# Recognition of a CheW-like domain by a nanobody

How can a binder cover exposed hydrocarbon while satisfying the charges and backbone groups around it? A CheW-like domain-containing protein from Crocosphaera posed this problem at a site where nonpolar strand and helix residues lay among polar ones. The effects described here were computed from the interfaces of predicted structures, not measured.

Target sequence: MSTTETSSLSRLEELLPQLFETPQIQGEPYLRCQLTPEINGLVSMEFVRESLLVPGEQVTFLPNMSSFVMGLITSRDRVFFVIDLPHLLGLTSPCPLLQTYQMIVIRTSSLMSQTNNKELFLGLAVPRIQGVIRVISEERETPQKDLPESLLPFIQETLKEGDNTLPILNLINIVQKVAEN

Starting nanobody: QVQLQQSGGGLVQAGGSLRLSCAASGRTDIVFRVGWFRQAPGKEREFVGGINWLINKTTYADSVRGRFTISRDDAKATVYLQMNSLKPEDTAVYYCATAIGLGKDWSVSAFDIWGQGTQVTVSS

Predicted starting complex, target first:
Amino acid sequence: MSTTETSSLSRLEELLPQLFETPQIQGEPYLRCQLTPEINGLVSMEFVRESLLVPGEQVTFLPNMSSFVMGLITSRDRVFFVIDLPHLLGLTSPCPLLQTYQMIVIRTSSLMSQTNNKELFLGLAVPRIQGVIRVISEERETPQKDLPESLLPFIQETLKEGDNTLPILNLINIVQKVAEN
Amino acid sequence: QVQLQQSGGGLVQAGGSLRLSCAASGRTDIVFRVGWFRQAPGKEREFVGGINWLINKTTYADSVRGRFTISRDDAKATVYLQMNSLKPEDTAVYYCATAIGLGKDWSVSAFDIWGQGTQVTVSS
């Protein structure tokens, strides 16, 4: 009995420094997502508000929009456009109607250097959200060997992941394409 | 669900200045662009200038470029049209408009929601 209590207290005492230490995390965080079966991409977490699984029925289709605009969604009293990201990037045909979409919600006001502004959002629909990775400066390369030409205008930088090239997406250029098309 | 309320307007002498306001209310989180249009007597409604809120970009018709400036106050959800160096040819009813939608199409048909209009008269 006292050994069990001592063990529990000792384990808590070992964990406390970890809970209160400043994280010693190297590199900036990026959300890794699938764009096609062959291509993955990175989205800066600085501009990610959240990620969502969204029922397809909640996306309201809008006529007379560019083919990469899937429609509108309401989430927690906010309304924003849902963008077929692989299609916008010129990598795929328009996404078929699905029961559920995976979506990266980005904040646009800080991304576009707007001040004192009401925060506006865009939803970037992707086949799969894969998780967060951290990228240090030394891993970043100038682009873009072995990536499709349509993707090049939307690449900020690249890094290697094994034998593959992993693009860091240029969210400013993506937002500009959404806004003007 | 979005309403546009205009204010400003009136009579001004040529060379003068005037500022129009367009206040949005309702679901303004989907108001990504606002256009200003004008309609002179006997003419079709024409584009004057507009702003895309998403990218903070302004666009102007050639006839007003350099004389008119569009700005905004996001806290008040209000867009302004500052009109300087006014000419008698600027006399018209001015409208602000918005739409649920995106793109570069500033034609009248691209806009669904219109303010009530305000008269601007420039005397010689």

The nanobody engaged the site with all three binding loops, CDR1, CDR2 and CDR3. Each design was made from, and compared with, the best so far, called the parent sequence. All mutations were in the binder.

## CDR2 and the target helices

With Ile55→Leu, the design was predicted to fall far short of the parent sequence. Ile55 had rested against target Met112, Gln176, Ala179 and Glu180, whereas the leucine variant could not be placed reliably. Because the two residues are isomers, shape probably mattered more than hydrophobicity.

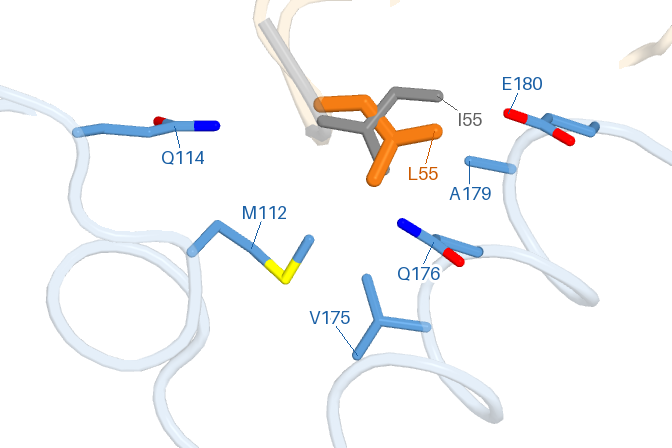
Ile55→Leu near target Met112, Gln176, Ala179 and Glu180, with the old side chain gray, the new one orange and target residues blue. Dashes in these pictures mark polar contacts in a single prediction; a bond that most other predictions lack is treated as absent in the text.

Once Asn56→Asp was introduced, the modelled interaction weakened sharply. Asn56 had touched target Gln114, and exchanging its neutral amide for a carboxylate left no dependable binding geometry. That contact alone did not explain so large a loss.

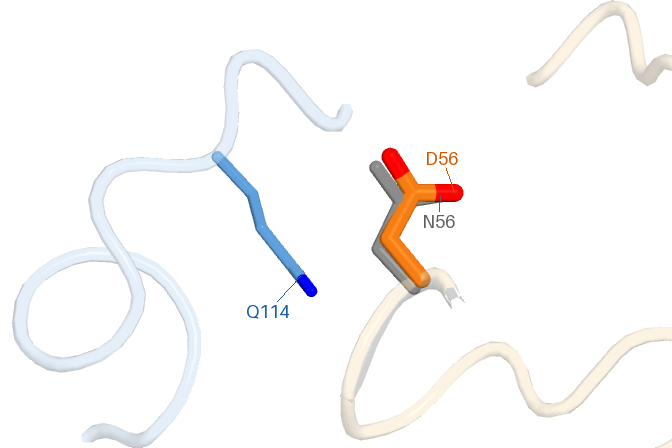
Asn56→Asp beside target Gln114.

Leu54→Gly was estimated to diminish binding greatly. Leu54 had nestled among target Thr108, Leu120, Val175 and Ala179, its backbone hydrogen-bonded to Gln114. No convincing complex emerged with glycine, plausibly because it removed the nonpolar side chain and loosened the loop.

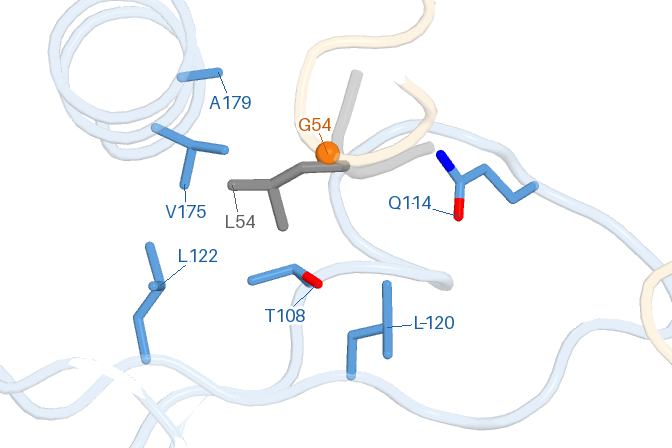
Leu54→Gly overlaid on the parent pose, among target Thr108, Leu120, Val175 and Ala179.

## The strand surface around target Phe81

Phe32→Leu + Trp53→Leu outperformed the parent sequence in the prediction and was carried forward. In CDR1, Leu32 kept the phenylalanine's contacts with target Phe81 and Leu120. In CDR2, Trp53 had only grazed target Gln114 and Leu120, and Leu53 grazed Leu120 alone. Binder Leu102 also exchanged target Met65 for Ala179. Smaller side chains may have let the loops settle better, although neither mutation was tested alone.

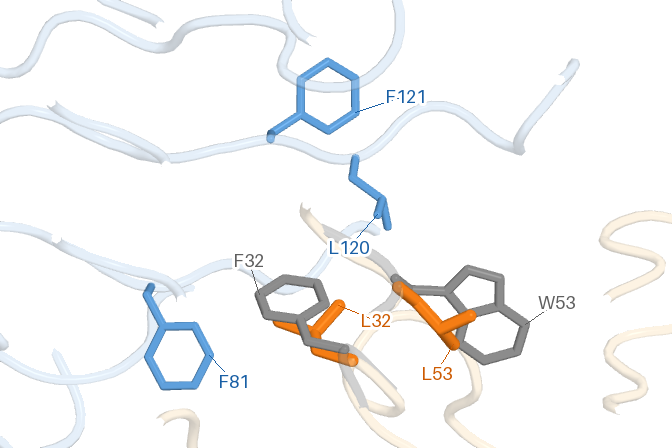
Phe32→Leu + Trp53→Leu with target Phe81, Leu120 and Phe121.

After Asn56→Asp + Leu102→Pro, the computed interaction persisted essentially unaltered, and the parent sequence was retained. Asp56 still touched target Gln114, while Pro102 in CDR3 kept Val178 and Ala179 but lost Phe81. Aspartate at 56 was thus tolerated in this combination, for reasons the contacts did not reveal.

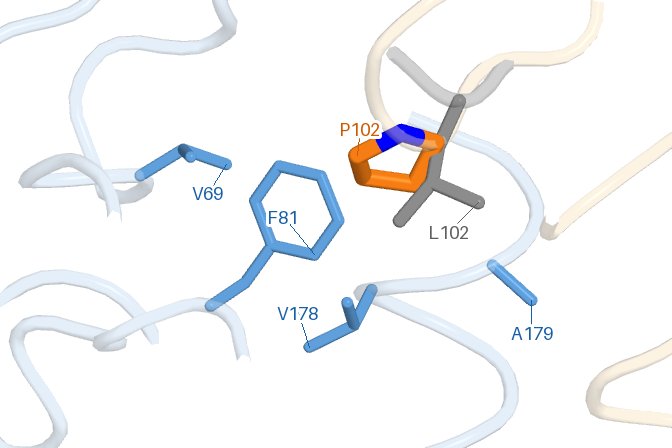
Leu102→Pro with target Val69, Phe81, Val178 and Ala179.

Ile100→Lys + Leu102→Tyr was predicted to reduce binding severely. Ile100 had met target Leu62, and Leu102 had covered Phe81, Val178 and Ala179, but the variant had no trustworthy placement. A charge or a hydroxyl may have been costly to bury on this nonpolar surface; their effects could not be separated.

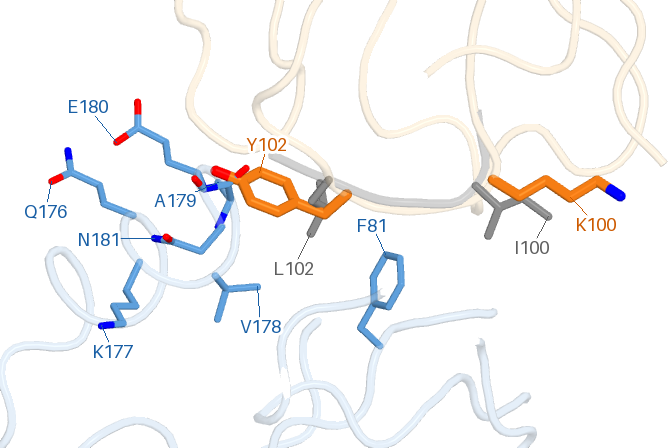
Ile100→Lys + Leu102→Tyr overlaid on the parent pose, near target Phe81, Val178 and Ala179.

## CDR1 beside target Val79

The Arg27→Ser design far surpassed the parent sequence in predicted binding and replaced it. Arg27 had leaned on target Val79, whereas serine made no persistent contact. Binder Thr28 lost a backbone hydrogen bond to target Lys118, but binder Asp29 now lay against Arg78 and formed salt bridges with both Arg78 and Lys118. Removing a nearby positive charge may have freed the aspartate to pair with the target.

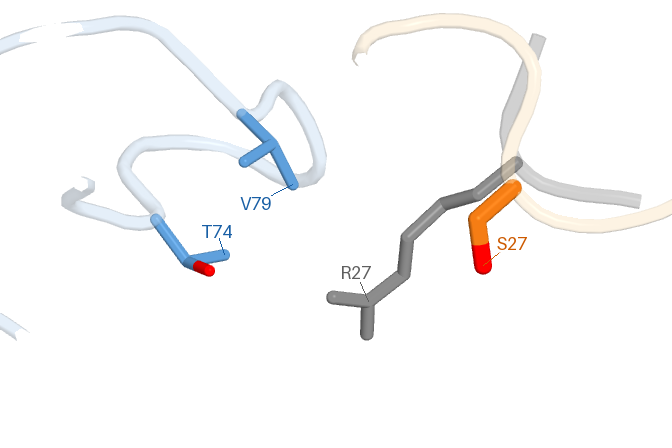
Arg27→Ser near target Thr74 and Val79.

## CDR2 and CDR3 along the C-terminal helix

With Leu54→His + Gly103→Asn, the modelled interaction deteriorated greatly, and no reliable arrangement was found. Histidine put a polar ring where leucine had met target Thr108, Leu120, Val175 and Ala179. Asparagine added a side chain where glycine had made a backbone-to-backbone hydrogen bond with target Ala179. Either could have disturbed the fit.

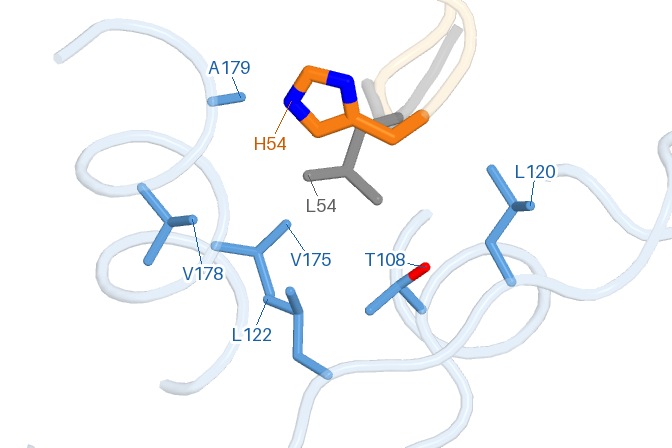
Leu54→His overlaid on the parent pose, among target Thr108, Leu120, Val175 and Ala179.

Ile55→Leu, repeated in the current parent sequence, lowered the estimated binding. This time a complex was obtained, in which leucine preserved a backbone hydrogen bond to target Gln114 and contacts with Gln176, Ala179 and Glu180, but lost Met112. Isoleucine's branch near the backbone apparently suited this spot better.

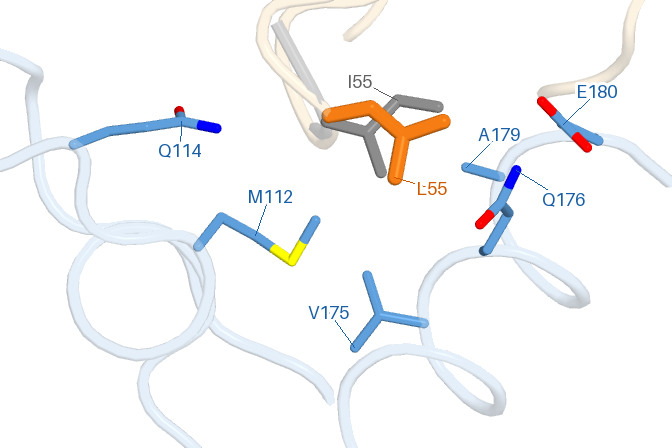
Ile55→Leu with target Met112, Gln114, Gln176, Ala179 and Glu180.

Leu102→Phe was computed to improve on the parent sequence and was kept. The ring retained target Phe81, Val178 and Ala179 and also reached Val69, while binder Ile100 shifted from target Leu62 to Phe81. A larger, wholly nonpolar side chain probably covered this patch more completely.

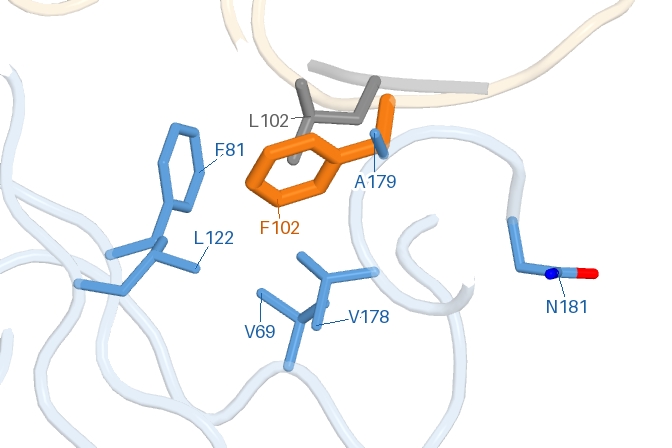
Leu102→Phe with target Val69, Phe81, Val178 and Ala179.

## CDR1 across the target strands

Once Asp29→Arg was introduced, predicted binding fell steeply. Aspartate had lain against target Arg78 and Val79, hydrogen-bonded to the Val79 backbone and paired with the charges of Arg78 and Lys118. The arginine variant could not be positioned with confidence, consistent with repulsion between like charges.

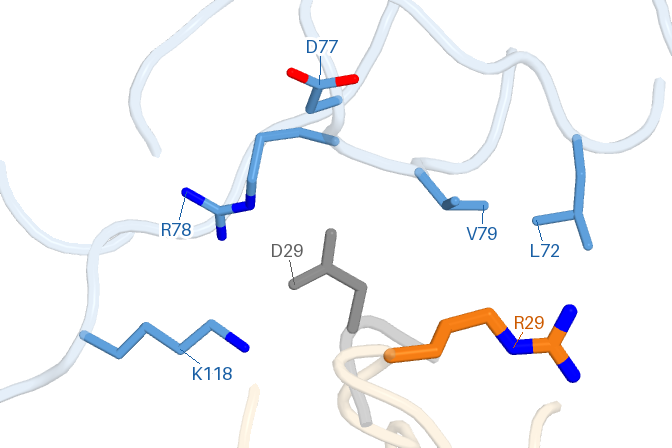
Asp29→Arg overlaid on the parent pose, near target Arg78, Val79 and Lys118.

Leu32→Phe + Asn56→Asp was estimated to diminish binding. The restored phenylalanine added target Leu122 to Phe81 and Leu120, and binder Ile30 gained Phe81, but Asp56 no longer held the asparagine's contact with Gln114. Additional nonpolar contact thus did not guarantee a gain, although neither mutation could be blamed individually.

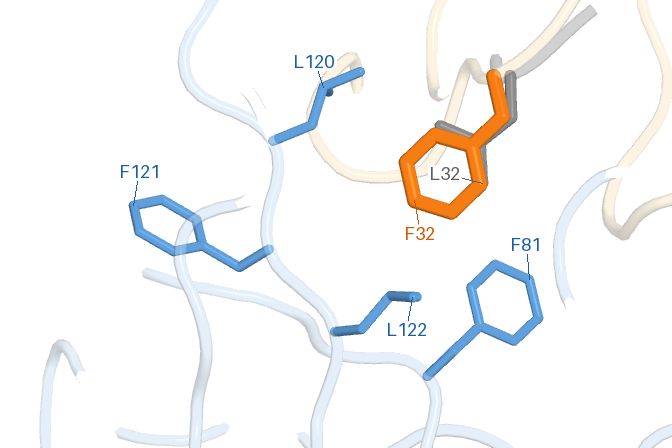
Leu32→Phe with target Phe81, Leu120 and Leu122.

## CDR2 between target Met112 and Ala179

The Ile55→Trp design ranked far below the parent sequence in the prediction. Isoleucine had fitted against target Met112, Gln176, Ala179 and Glu180, whereas tryptophan gave no credible complex. The indole was probably too bulky for that space.

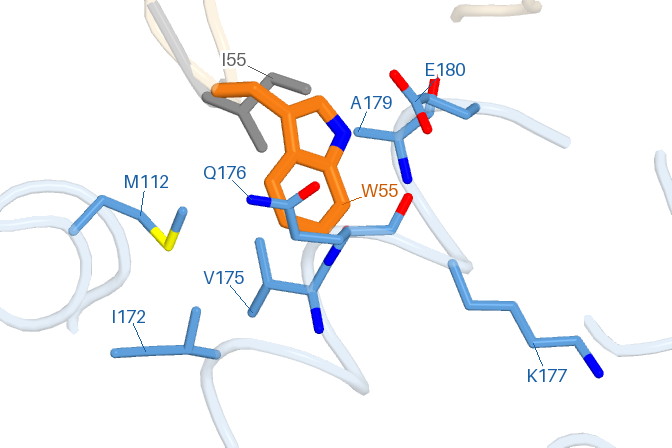
Ile55→Trp overlaid on the parent pose, near target Met112, Gln176, Ala179 and Glu180.

After Leu53→Phe + Ile55→Val, the computed interaction weakened greatly. Position 53 remained marginal, brushing target Lys118 and Leu120 instead of Gln114 and Leu120, and the shorter Val55 lost Glu180. Binder Asp29 lost its salt bridge to Lys118, Asn52 its hydrogen bond to the Ala179 backbone, and Leu54 its contact with Leu120. New contacts, including a backbone hydrogen bond from binder Val31 to target Lys118, apparently did not compensate. Either mutation might have caused this rearrangement.

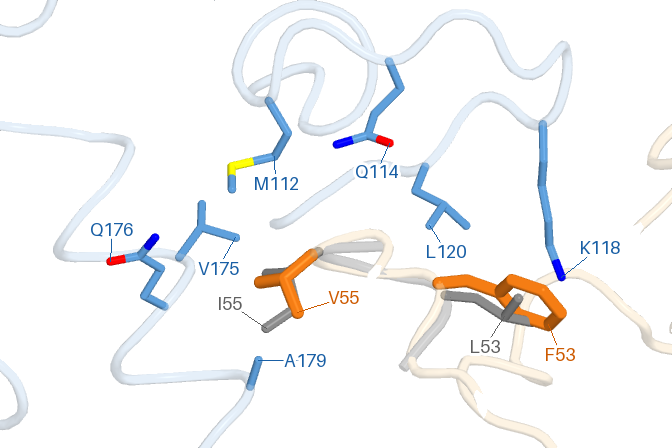
Leu53→Phe + Ile55→Val with target Met112, Lys118, Leu120, Gln176 and Ala179.

Leu54→Ile was predicted to cut binding sharply. Isoleucine kept target Ala179 and made a backbone hydrogen bond to Gln114, but lost Thr108, Leu120 and Val175; elsewhere, binder Phe102 gained target Met65. Leucine's forked tip seemed to reach surfaces that its isomer could not.

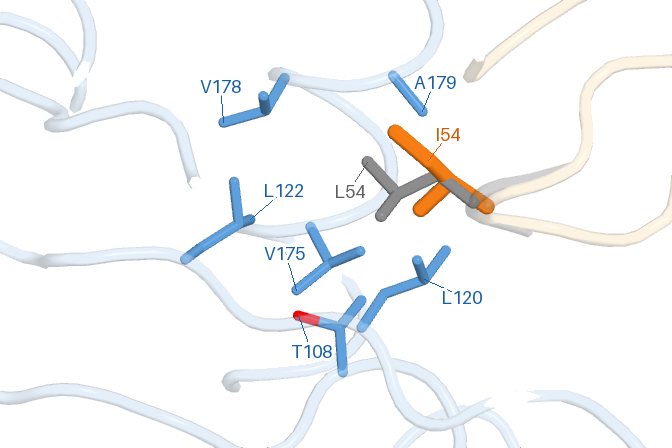
Leu54→Ile among target Thr108, Leu120, Val175 and Ala179.

## The interface as a whole

The best design carried Arg27→Ser + Phe32→Leu + Trp53→Leu + Leu102→Phe. Its interface was modelled with confidence, and its predicted binding was far better than that of the starting nanobody.

Final sequence: QVQLQQSGGGLVQAGGSLRLSCAASGSTDIVLRVGWFRQAPGKEREFVGGINLLINKTTYADSVRGRFTISRDDAKATVYLQMNSLKPEDTAVYYCATAIGFGKDWSVSAFDIWGQGTQVTVSS

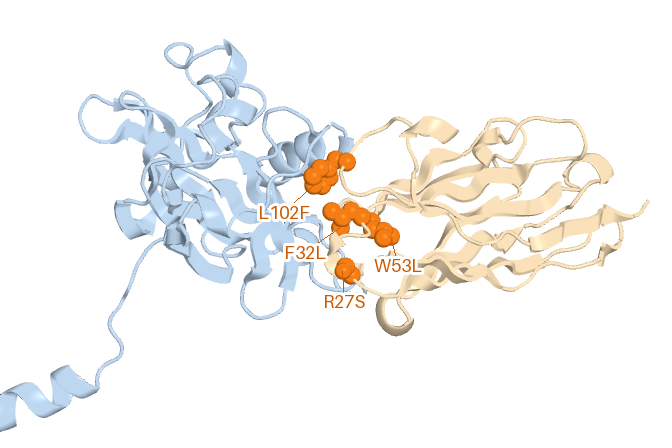
The final complex, with the target pale blue, the binder pale orange and side chains that differ from the start shown as orange spheres.

The predictions favored closely fitted nonpolar side chains: leucine at binder position 54 against target Thr108, Leu120, Val175 and Ala179, isoleucine at 55 reaching Met112, and phenylalanine at 102 spanning Val69, Phe81, Val178 and Ala179. Leucines at 32 and 53 were favored as a pair. Among polar groups, they favored aspartate at 29 facing target Arg78 and Lys118, with serine rather than arginine at 27. The best model also retained hydrogen bonds from binder Asn52 and Gly103 to the target Ala179 backbone, and a salt bridge from binder Lys57 to target Glu180.

The predictions argued against positive charge at 29 and against reshaping 54 or 55, even with an isomer. Aspartate at 56 never appeared in an improved design, and Lys100, Tyr102 and Asn103 warranted caution, although each was tested only alongside another mutation.